The target was the Immunity protein 63 domain-containing protein of Moraxella osloensis.

Target sequence: MMLTFDDIQNQIYQFGKILNIPIENLKIYNAQQIDGTPFISIIGDEYHYISMERGQILSENRAKDIDELLYWIMKDILWQEASDFELKNRRPNQDFRRLFFAKQLELMGKINSLWELKRQNEIINILSVAPYNDDI

Starting nanobody, numbered sequentially rather than by an antibody scheme: QVKLQESGGGLVQPGESLTLSCAVSVRISGSLLMGWYRQAPGKQREMVASIDMNGYERYLDSVKGRFTVSRDNTKNTVKLQMNSLKPEDTAIYYCNALLDGSPEDKAYWGQGTQVTVSS

The predicted pose of the binder on its target:
């Protein structure tokens, strides 16, 4: 069963409530944004997550199901939350990704344990090709 | 599909300058780390310069003070300004982007651009 755009927005609000994220940072879109913020397009029985800038599609990704779409949306919201946290708490002589990844995992774990595991596996893959480097 | 395209390489004399540019086919405002690596013949690829999501720059010791990395999120480009070039800077230079935005969660490499500083 396909969720509507409003259904999706309401689920994102519920996740944000759990995470204590201000509602203005939880807004999703169903049309191109000037700043290239990704938006959702529901086409038939497919969910598309689209990044577009000045009328040009930069990326268009079809989610397998609603769970994958919600994961992508929340990962983007939590990317910003983790970035803000890391910047405010940045430690000298430490790879910034240590705090950044840890915060992402913490927040994912509060809303969905399977999403936390999925993100952890993504981070493992990232670190396999770009290991931490504290020699800054 | 994310694509990185380097430009700006060439043949120069010692002491001259070059600017390398890397055009990225997606929004780079969501990237964790972007930068430049180089590989000289018979050597392993080494990081030359990087710039993180908050603008902090890192440099290989041998290029520090001579090279400057920068990013322009509105043009989706990363640049490397190379001043006071030396023969030992001769290498193929690769743009690298570590993206961490849904669903583009990968490290990406350009095809490389040759920089040759005559000896």
């Amino acid at each position: 069963m396909m969720l509507t755009f409003d259904d999706i927005q309401n689920q994102i609000y519920q996740f944000g409530k759990i995470l204590n994220i201000p509602i203005e940072n939880l807004k999703i879109y169903n049309a191109q944004q000037i700043d290239g913020t990704p938006f959702i397009s529901i086409i038939g029985d497919e969910y598309h997550y689209i990044s577009m800038e000045r009328g040009q599609i930069l990326s268009e990704n079809r989610a397998k199901d609603i769970d994958e779409l919600l994961y992508w949306i929340m990962k983007d919201i939590l990317w910003q939350e983790a970035s803000d946290f890391e910047l405010k708490n940045r430690r000298p002589n430490q790879d910034f990704r240590r705090l950044f990844f840890a915060k992402q995992l913490e927040l994912m774990g509060k809303i969905n344990s399977l999403w936390e595991l999925k993100r952890q596996n993504e981070i493992i893959n990232i670190l396999s090709v770009a290991p931490y480097n504290d020699d800054i | 599909q994310v694509k990185l395209q380097e430009s700006g390489g060439g043949l120069v004399q010692p002491g001259e300058s070059l600017t390398l540019s890397c055009a990225v086919s997606v929004r780079i405002s969501g990237s964790l780390l972007m930068g430049w690596y180089r590989q000289a013949p018979g050597k392993q690829r080494e990081m030359v310069a990087s710039i993180d999501m908050n603008g902090y720059e890192r440099y290989l010791d041998s290029v520090k003070g001579r090279f400057t990395v920068s990013r322009d999120n509105t043009k989706n480009t990363v640049k490397l300004q190379m001043n006071s070039l030396k023969p030992e800077d001769t290498a193929i230079y690769y743009c690298n982007a570590l993206l961490d935005g849904s669903p583009e969660d990968k490290a990406y490499w350009g095809q490389g651009t040759q920089v040759t500083v005559s000896s």

All structures were predicted, and every statement about binding rests on those computed interfaces, not on measurement.

The first trial combined four binder mutations: G30Y in CDR1, N54F in CDR2, and S102P and D105Q in CDR3. G30 had grazed target W79, N54 lay against L87, and S102 hydrogen-bonded to W72 and D76. D105 formed salt bridges with target K75 and R119 but sat close to the like-charged E122. Bearing these substitutions, the binder was predicted to bind more strongly, and it became the parent, the design on which further mutations were made.

Y30 now rested on target D76, while F54 spread across S83, E86, L87, R90 and F96. P102 met Y49 and W72 and made a backbone hydrogen bond to N61, and the neutral Q105 lay against E122 and I126. Broader nonpolar contact and relief of repulsion may have outweighed the lost salt bridges, which included one between binder D52 and target R90, but no single mutation could be credited.

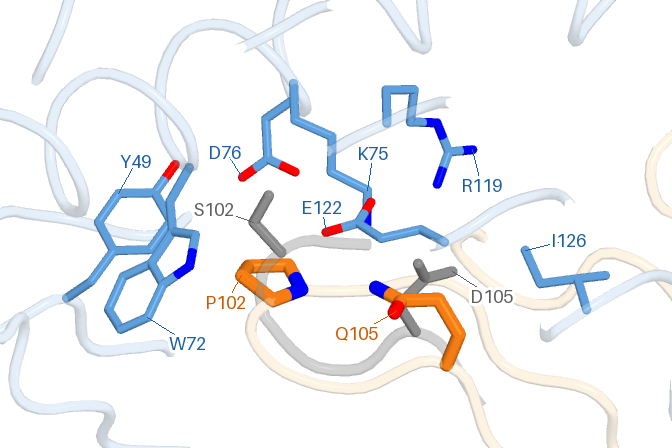
D105Q and S102P near target Y49, W72, K75, R119 and E122, with old side chains gray, new ones orange and target residues blue. The close-ups each come from a single predicted structure, whose polar contacts are dashed; the discussion ignores those that don't recur across predictions.

The second trial made D52N in CDR2, where the aspartate lay against target F96. Predicted affinity following D52N turned out far lower, and the parent was retained. The variant could not be placed on the target with confidence. Asparagine is nearly the same size, so the charge may have mattered, although the parent's contacts did not show why.

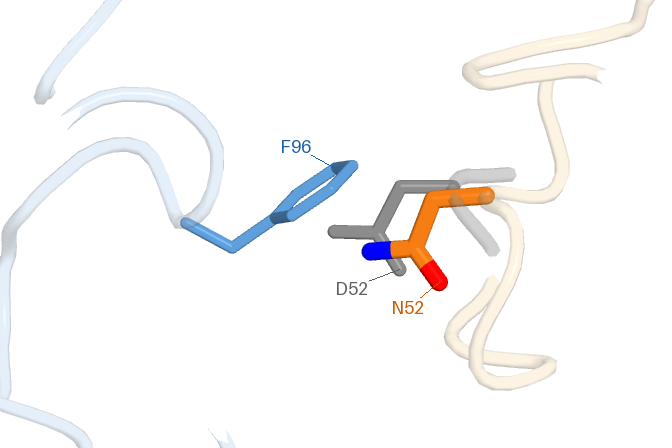
D52N beside target F96.

The third trial tested D100E in CDR3. The aspartate formed salt bridges with target K75 and R119 and touched W79 and I126, with E122 nearby. On the matter of D100E, modelled binding suffered greatly, and the mutation was dropped. No reliable complex emerged. Since glutamate keeps the charge and adds one methylene group, the site probably required a carboxylate at just the reach of aspartate.

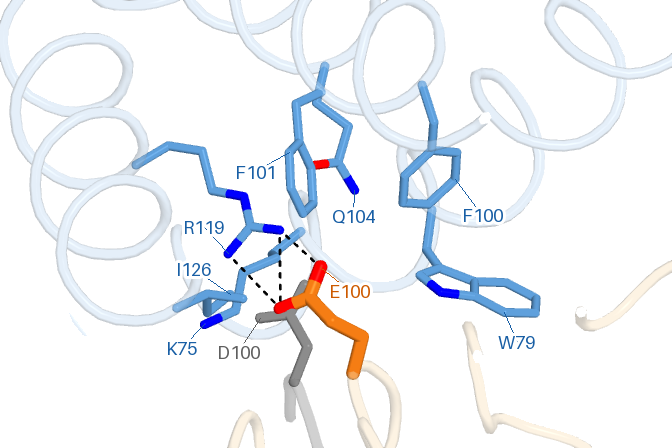
D100E among target K75, W79, R119 and I126.

The fourth trial brought together R27K, F54Y, D100K and P102L. In the parent, R27 touched target G36, F54 covered the patch around L87 and F96, D100 paired with K75 and R119, and P102 lay against Y49 and W72. With these substitutions, the binder was expected to bind much less strongly, and none was kept. Its position on the target was uncertain. A lysine facing two positive residues was a plausible cause, though the other mutations could have contributed.

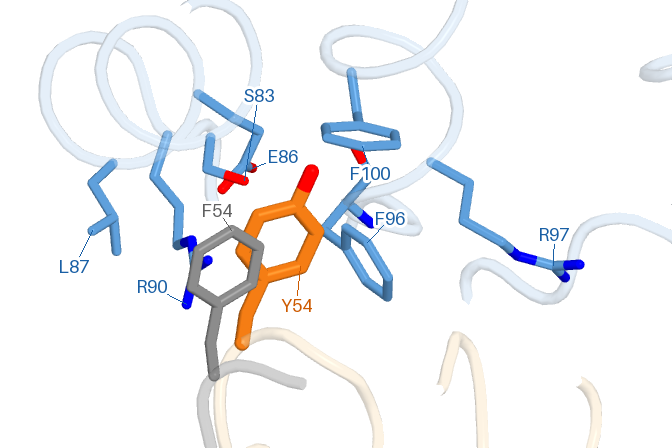
F54Y near target S83, L87, R90 and F96, with the variant laid onto the parent's pose.

The fifth trial altered CDR1 with V26F, R27S, Y30K and L33N. V26 and L33 had only brushed target L58 and R97, respectively, while R27 touched G36 and Y30 touched D76. Computed affinity following these mutations was about the same, so the parent stood. K30 formed a salt bridge with target D76 and S27 met L58, whereas F26 and N33 found no lasting partner. Either these contacts contributed little, or gains and losses cancelled.

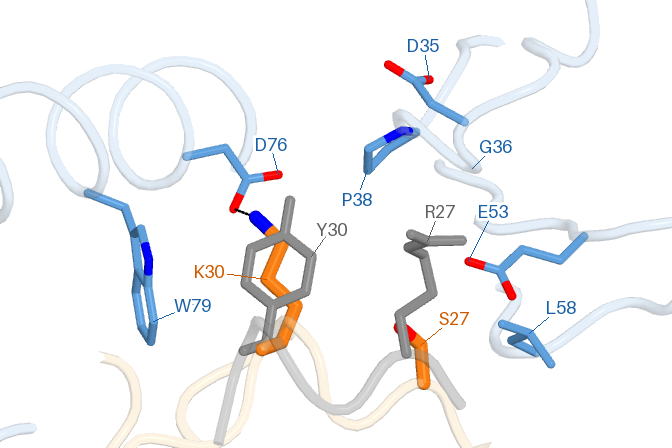
R27S and Y30K near target G36, L58 and D76.

The sixth trial introduced Y56W in CDR2, where the tyrosine both lay against target R90 and hydrogen-bonded to it. As for predicted binding, it was essentially unaffected, and tyrosine was retained. Tryptophan kept the contact without the hydrogen bond, and binder R58 reached target I136. An aromatic face against the arginine seemed to serve with either ring.

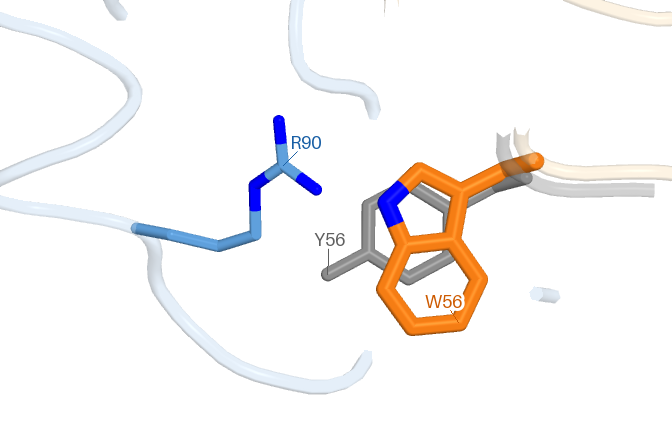
Y56W beside target R90.

The seventh trial made L33F in CDR1, replacing a leucine that scarcely reached target R97. Bearing the L33F substitution, the binder was predicted to bind more strongly, and it became the new parent. The phenylalanine settled against both F96 and R97 of the target. Its larger, flat side chain probably filled space that leucine had left open, which appeared to outweigh the loss of contacts between binder R27 and target G36 and between binder P102 and target Y49.

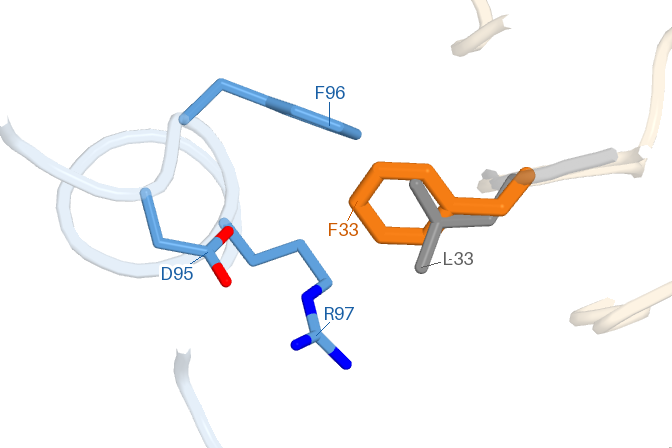
L33F near target D95, F96 and R97.

The eighth trial combined Y30R, M53P, L98P and P102K. Y30 had hydrogen-bonded to target D76, M53 nestled against W79, F96 and F100, L98 touched A130, and P102 met N61 and W72. Modelled affinity following these mutations turned out far lower, and they were discarded. The model gave no trustworthy binding arrangement. Two new prolines may have distorted the backbone while removing useful hydrophobic side chains, but individual effects could not be separated.

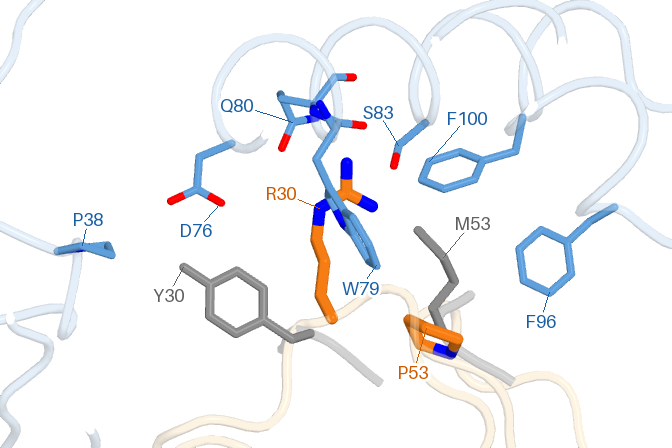
Y30R and M53P near target D76, W79, F96 and F100, with the variant laid onto the parent's pose.

The ninth trial tested S31V in CDR1, at a serine in only glancing contact with target W79. On the matter of S31V, predicted binding suffered, and serine stayed. Valine made no consistent contact with the target, although binder R27 regained G36. The contacts did not explain the decline; a branched side chain may have suited the loop's conformation less well.

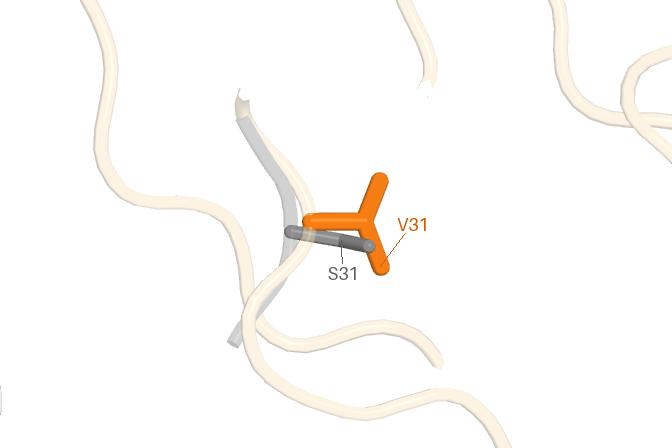
S31V, with no target residue close enough to be drawn.

The tenth trial made P103G in CDR3, where the proline lightly touched target N61 and W72. Carrying this substitution, the binder was expected to bind more strongly, and it became the parent. Glycine merely grazed W72, so no new contact accounted for the gain. Replacing the second of two consecutive prolines may have let the loop settle more comfortably.

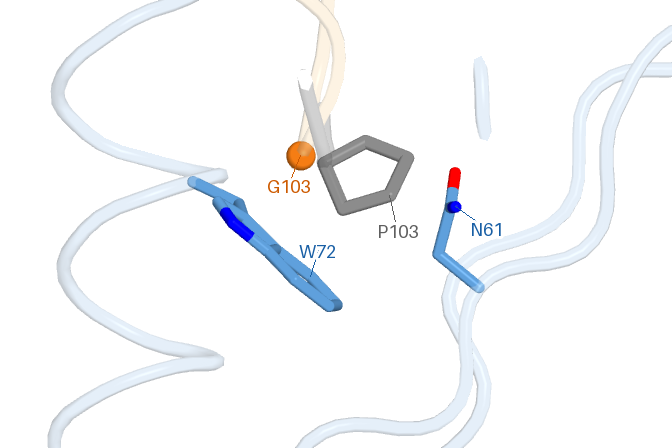
P103G near target N61 and W72.

The eleventh trial joined S29R, M53E, L98H and G101S. S29 had skimmed target W79, M53 lay against W79, F96 and F100, L98 touched I126 and A130, and the backbone of G101 hydrogen-bonded to K75. Computed affinity following these mutations turned out far lower, and the parent was kept.

R29 hydrogen-bonded to the backbone of target D35. E53 kept W79 and hydrogen-bonded to S83 but lost both phenylalanines, H98 lost A130, and S101 only brushed K75. The hydrogen bond from binder Y30 to target D76 also disappeared. Placing a charge against the aromatic patch was a likely cost, though it was not tested alone.

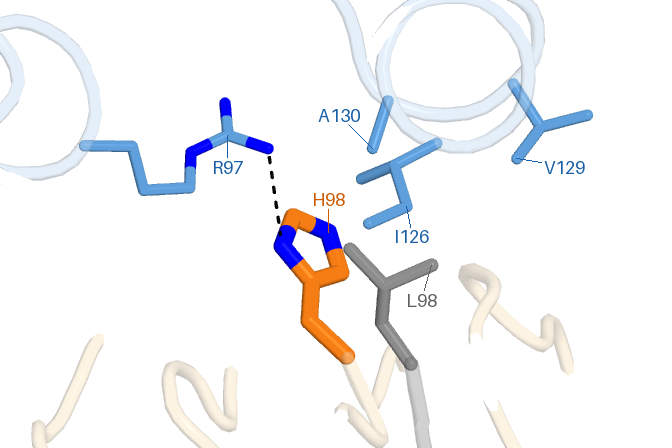
L98H near target R97, I126, V129 and A130.

The twelfth trial introduced Q105H, where the CDR3 glutamine rested on target E122 and I126. With regard to Q105H, modelled binding was much the same, and glutamine remained. Histidine preserved both contacts and added a hydrogen bond to E122, while binder D100 gained a backbone hydrogen bond to target K75. Either polar, largely uncharged side chain seemed adequate here, and the extra bonds brought no evident benefit.

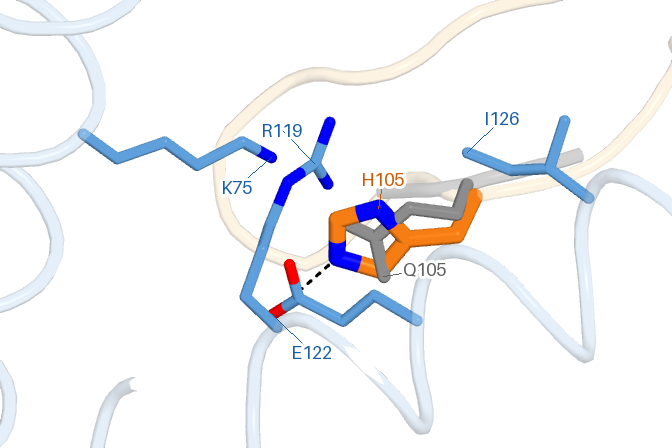
Q105H near target K75, R119, E122 and I126.

The thirteenth trial made I28L, at a CDR1 residue with no persistent target contact. Bearing the I28L substitution, the binder was predicted to bind more strongly, and it became the parent. Leucine likewise stayed clear of the target, but neighbouring R27 gained a salt bridge with target E53. Binder F54 lost target E86, and binder T74 lost a backbone hydrogen bond to target R54. The benefit was probably indirect, arising from a shift in how CDR1 lay.

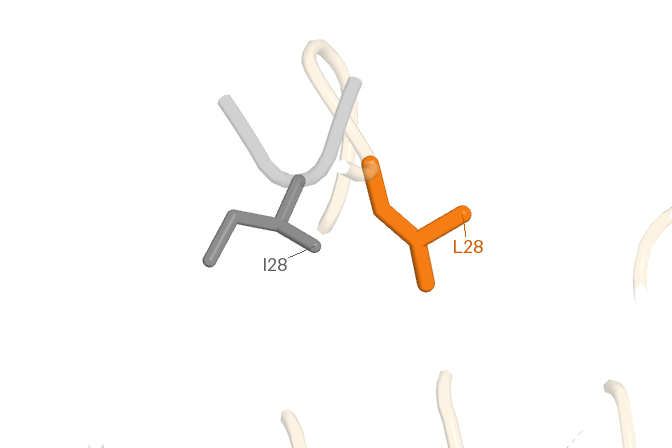
I28L, with no target residue near enough to be shown.

The fourteenth trial tested R27K. The arginine formed a salt bridge with target E53, lay against L58 and hydrogen-bonded to the backbone of D35. Predicted affinity following R27K turned out about the same, and arginine was retained. Lysine kept the salt bridge and the L58 contact, suggesting that the bond to D35 was dispensable.

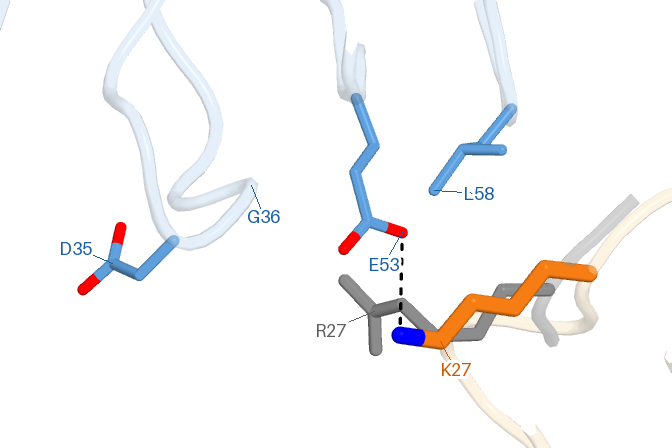
R27K near target D35, E53 and L58.

The fifteenth trial made S29K, where the serine only just reached target S51 and L58. On the matter of S29K, computed binding showed no real change, and the parent stood. Lysine extended to target P38 but formed no salt bridge, so this position appeared to have room for a long side chain without rewarding it.

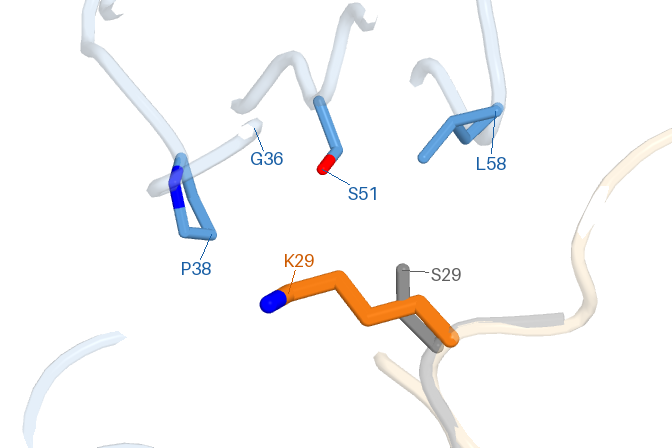
S29K near target G36, P38, S51 and L58.

The sixteenth trial combined V26Q, L32M, Y56D and Q105R. V26 had brushed target Q56, I57 and L58, while L32 sat among W79, F96, F101 and I126. Y56 lay on target R90, and Q105 on E122 and I126. With these substitutions, the binder was expected to bind much less strongly, and they were not carried forward.

Q26 hardly touched target L58, and M32 exchanged I126 for R97 and F100. D56 and R105 formed salt bridges with R90 and E122, respectively, but R105 also approached the positive K75 and left I126. Binder G101 and P102 lost their links to target K75 and N61. The new charge pairs apparently could not offset repulsion and disturbed packing, although no one mutation could be blamed.

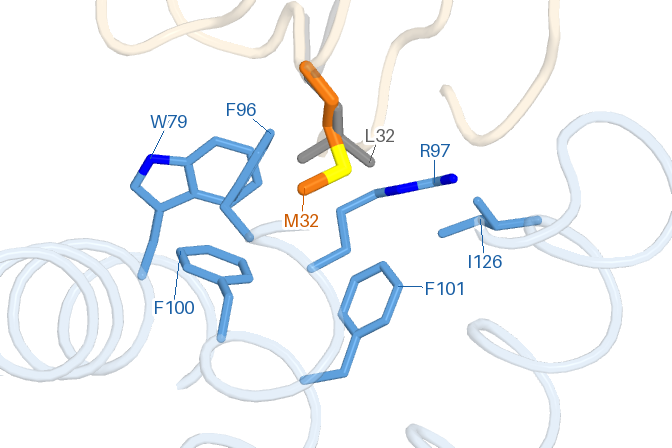
L32M among target W79, F96, R97, F100, F101 and I126.

The seventeenth trial made D100F, replacing the aspartate that paired with target K75 and R119 beside W79 and I126. Modelled affinity following D100F turned out far lower, and aspartate was kept. No dependable placement was found. Despite its hydrophobic neighbours, phenylalanine could supply neither salt bridge. Together with the glutamate result, this suggested that both the charge and the small size of aspartate mattered.

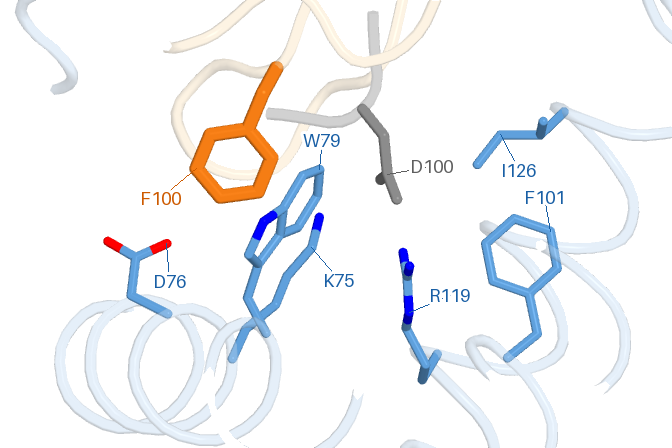
D100F near target K75, W79, R119 and I126, with the variant laid onto the parent's pose.

The eighteenth trial brought together R27L, S29R, F54L and Y56W. R27 had engaged target D35, E53 and L58, S29 grazed S51 and L58, F54 covered S83, L87 and F96, and Y56 lay on R90. On the matter of these mutations, predicted binding suffered, and the parent was retained. L27 gave up the salt bridge, R29 reached target P38, L54 touched only E86, and W56 stayed on R90. Because Y56W alone and a lysine at position 29 had each been tolerated, the losses at 27 and 54 were the likelier causes.

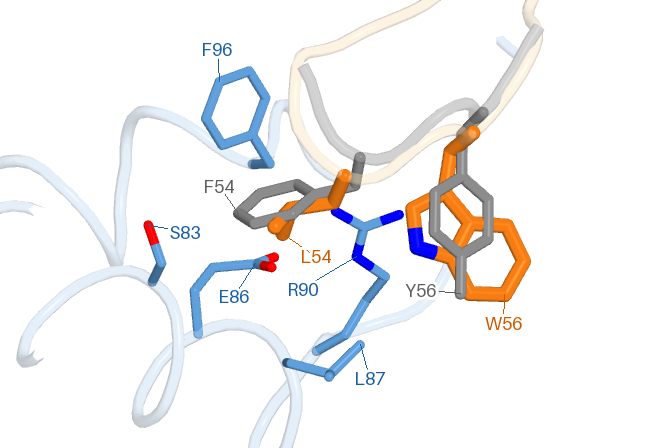
F54L and Y56W near target S83, E86, L87, R90 and F96.

The best design was therefore the product of the thirteenth trial, carrying I28L, G30Y, L33F, N54F, S102P, P103G and D105Q. It was predicted to bind far more strongly than the starting nanobody, with a confidently modelled interface.

Final sequence: QVKLQESGGGLVQPGESLTLSCAVSVRLSYSLFMGWYRQAPGKQREMVASIDMFGYERYLDSVKGRFTVSRDNTKNTVKLQMNSLKPEDTAIYYCNALLDGPGEQKAYWGQGTQVTVSS

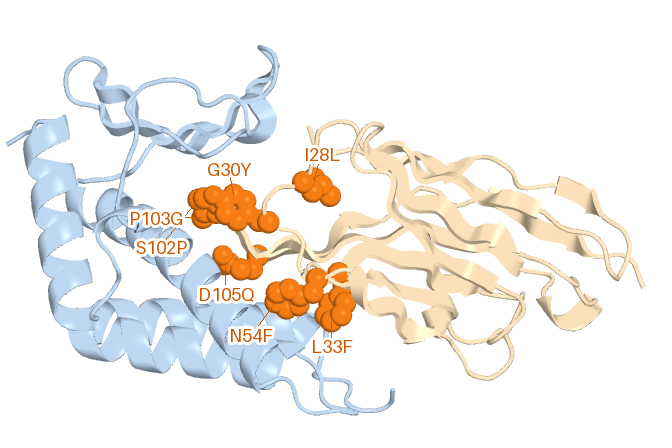
The whole final complex, with the target pale blue, the binder pale orange and side chains that differ from the start as orange spheres.

Overall, the predictions favored hydrophobic coverage of the target's helical surface around W79, L87, F96, F100, F101 and I126. Binder L32, F33, M53, F54 and L98 supplied it, although only phenylalanine at 33 was shown to help on its own. They also favored aspartate at binder position 100, between target K75 and R119, and at 52, beside target F96, where even conservative replacements were very costly.

Around this core, the models accepted tyrosine or tryptophan at 56 against target R90, glutamine or histidine at 105 beside E122, and arginine or lysine at 27 facing E53. Y30 and P102 added contacts with target D76 and W72. Leucine at 28, serine at 31 and glycine at 103 were preferred, probably for their effect on loop shape. The predictions argued against a longer or uncharged residue at 100, asparagine at 52 and valine at 31. Less certainly, since these came in combinations, they disfavored proline or polar replacements at 53 and 98, and trading close packing for additional salt bridges.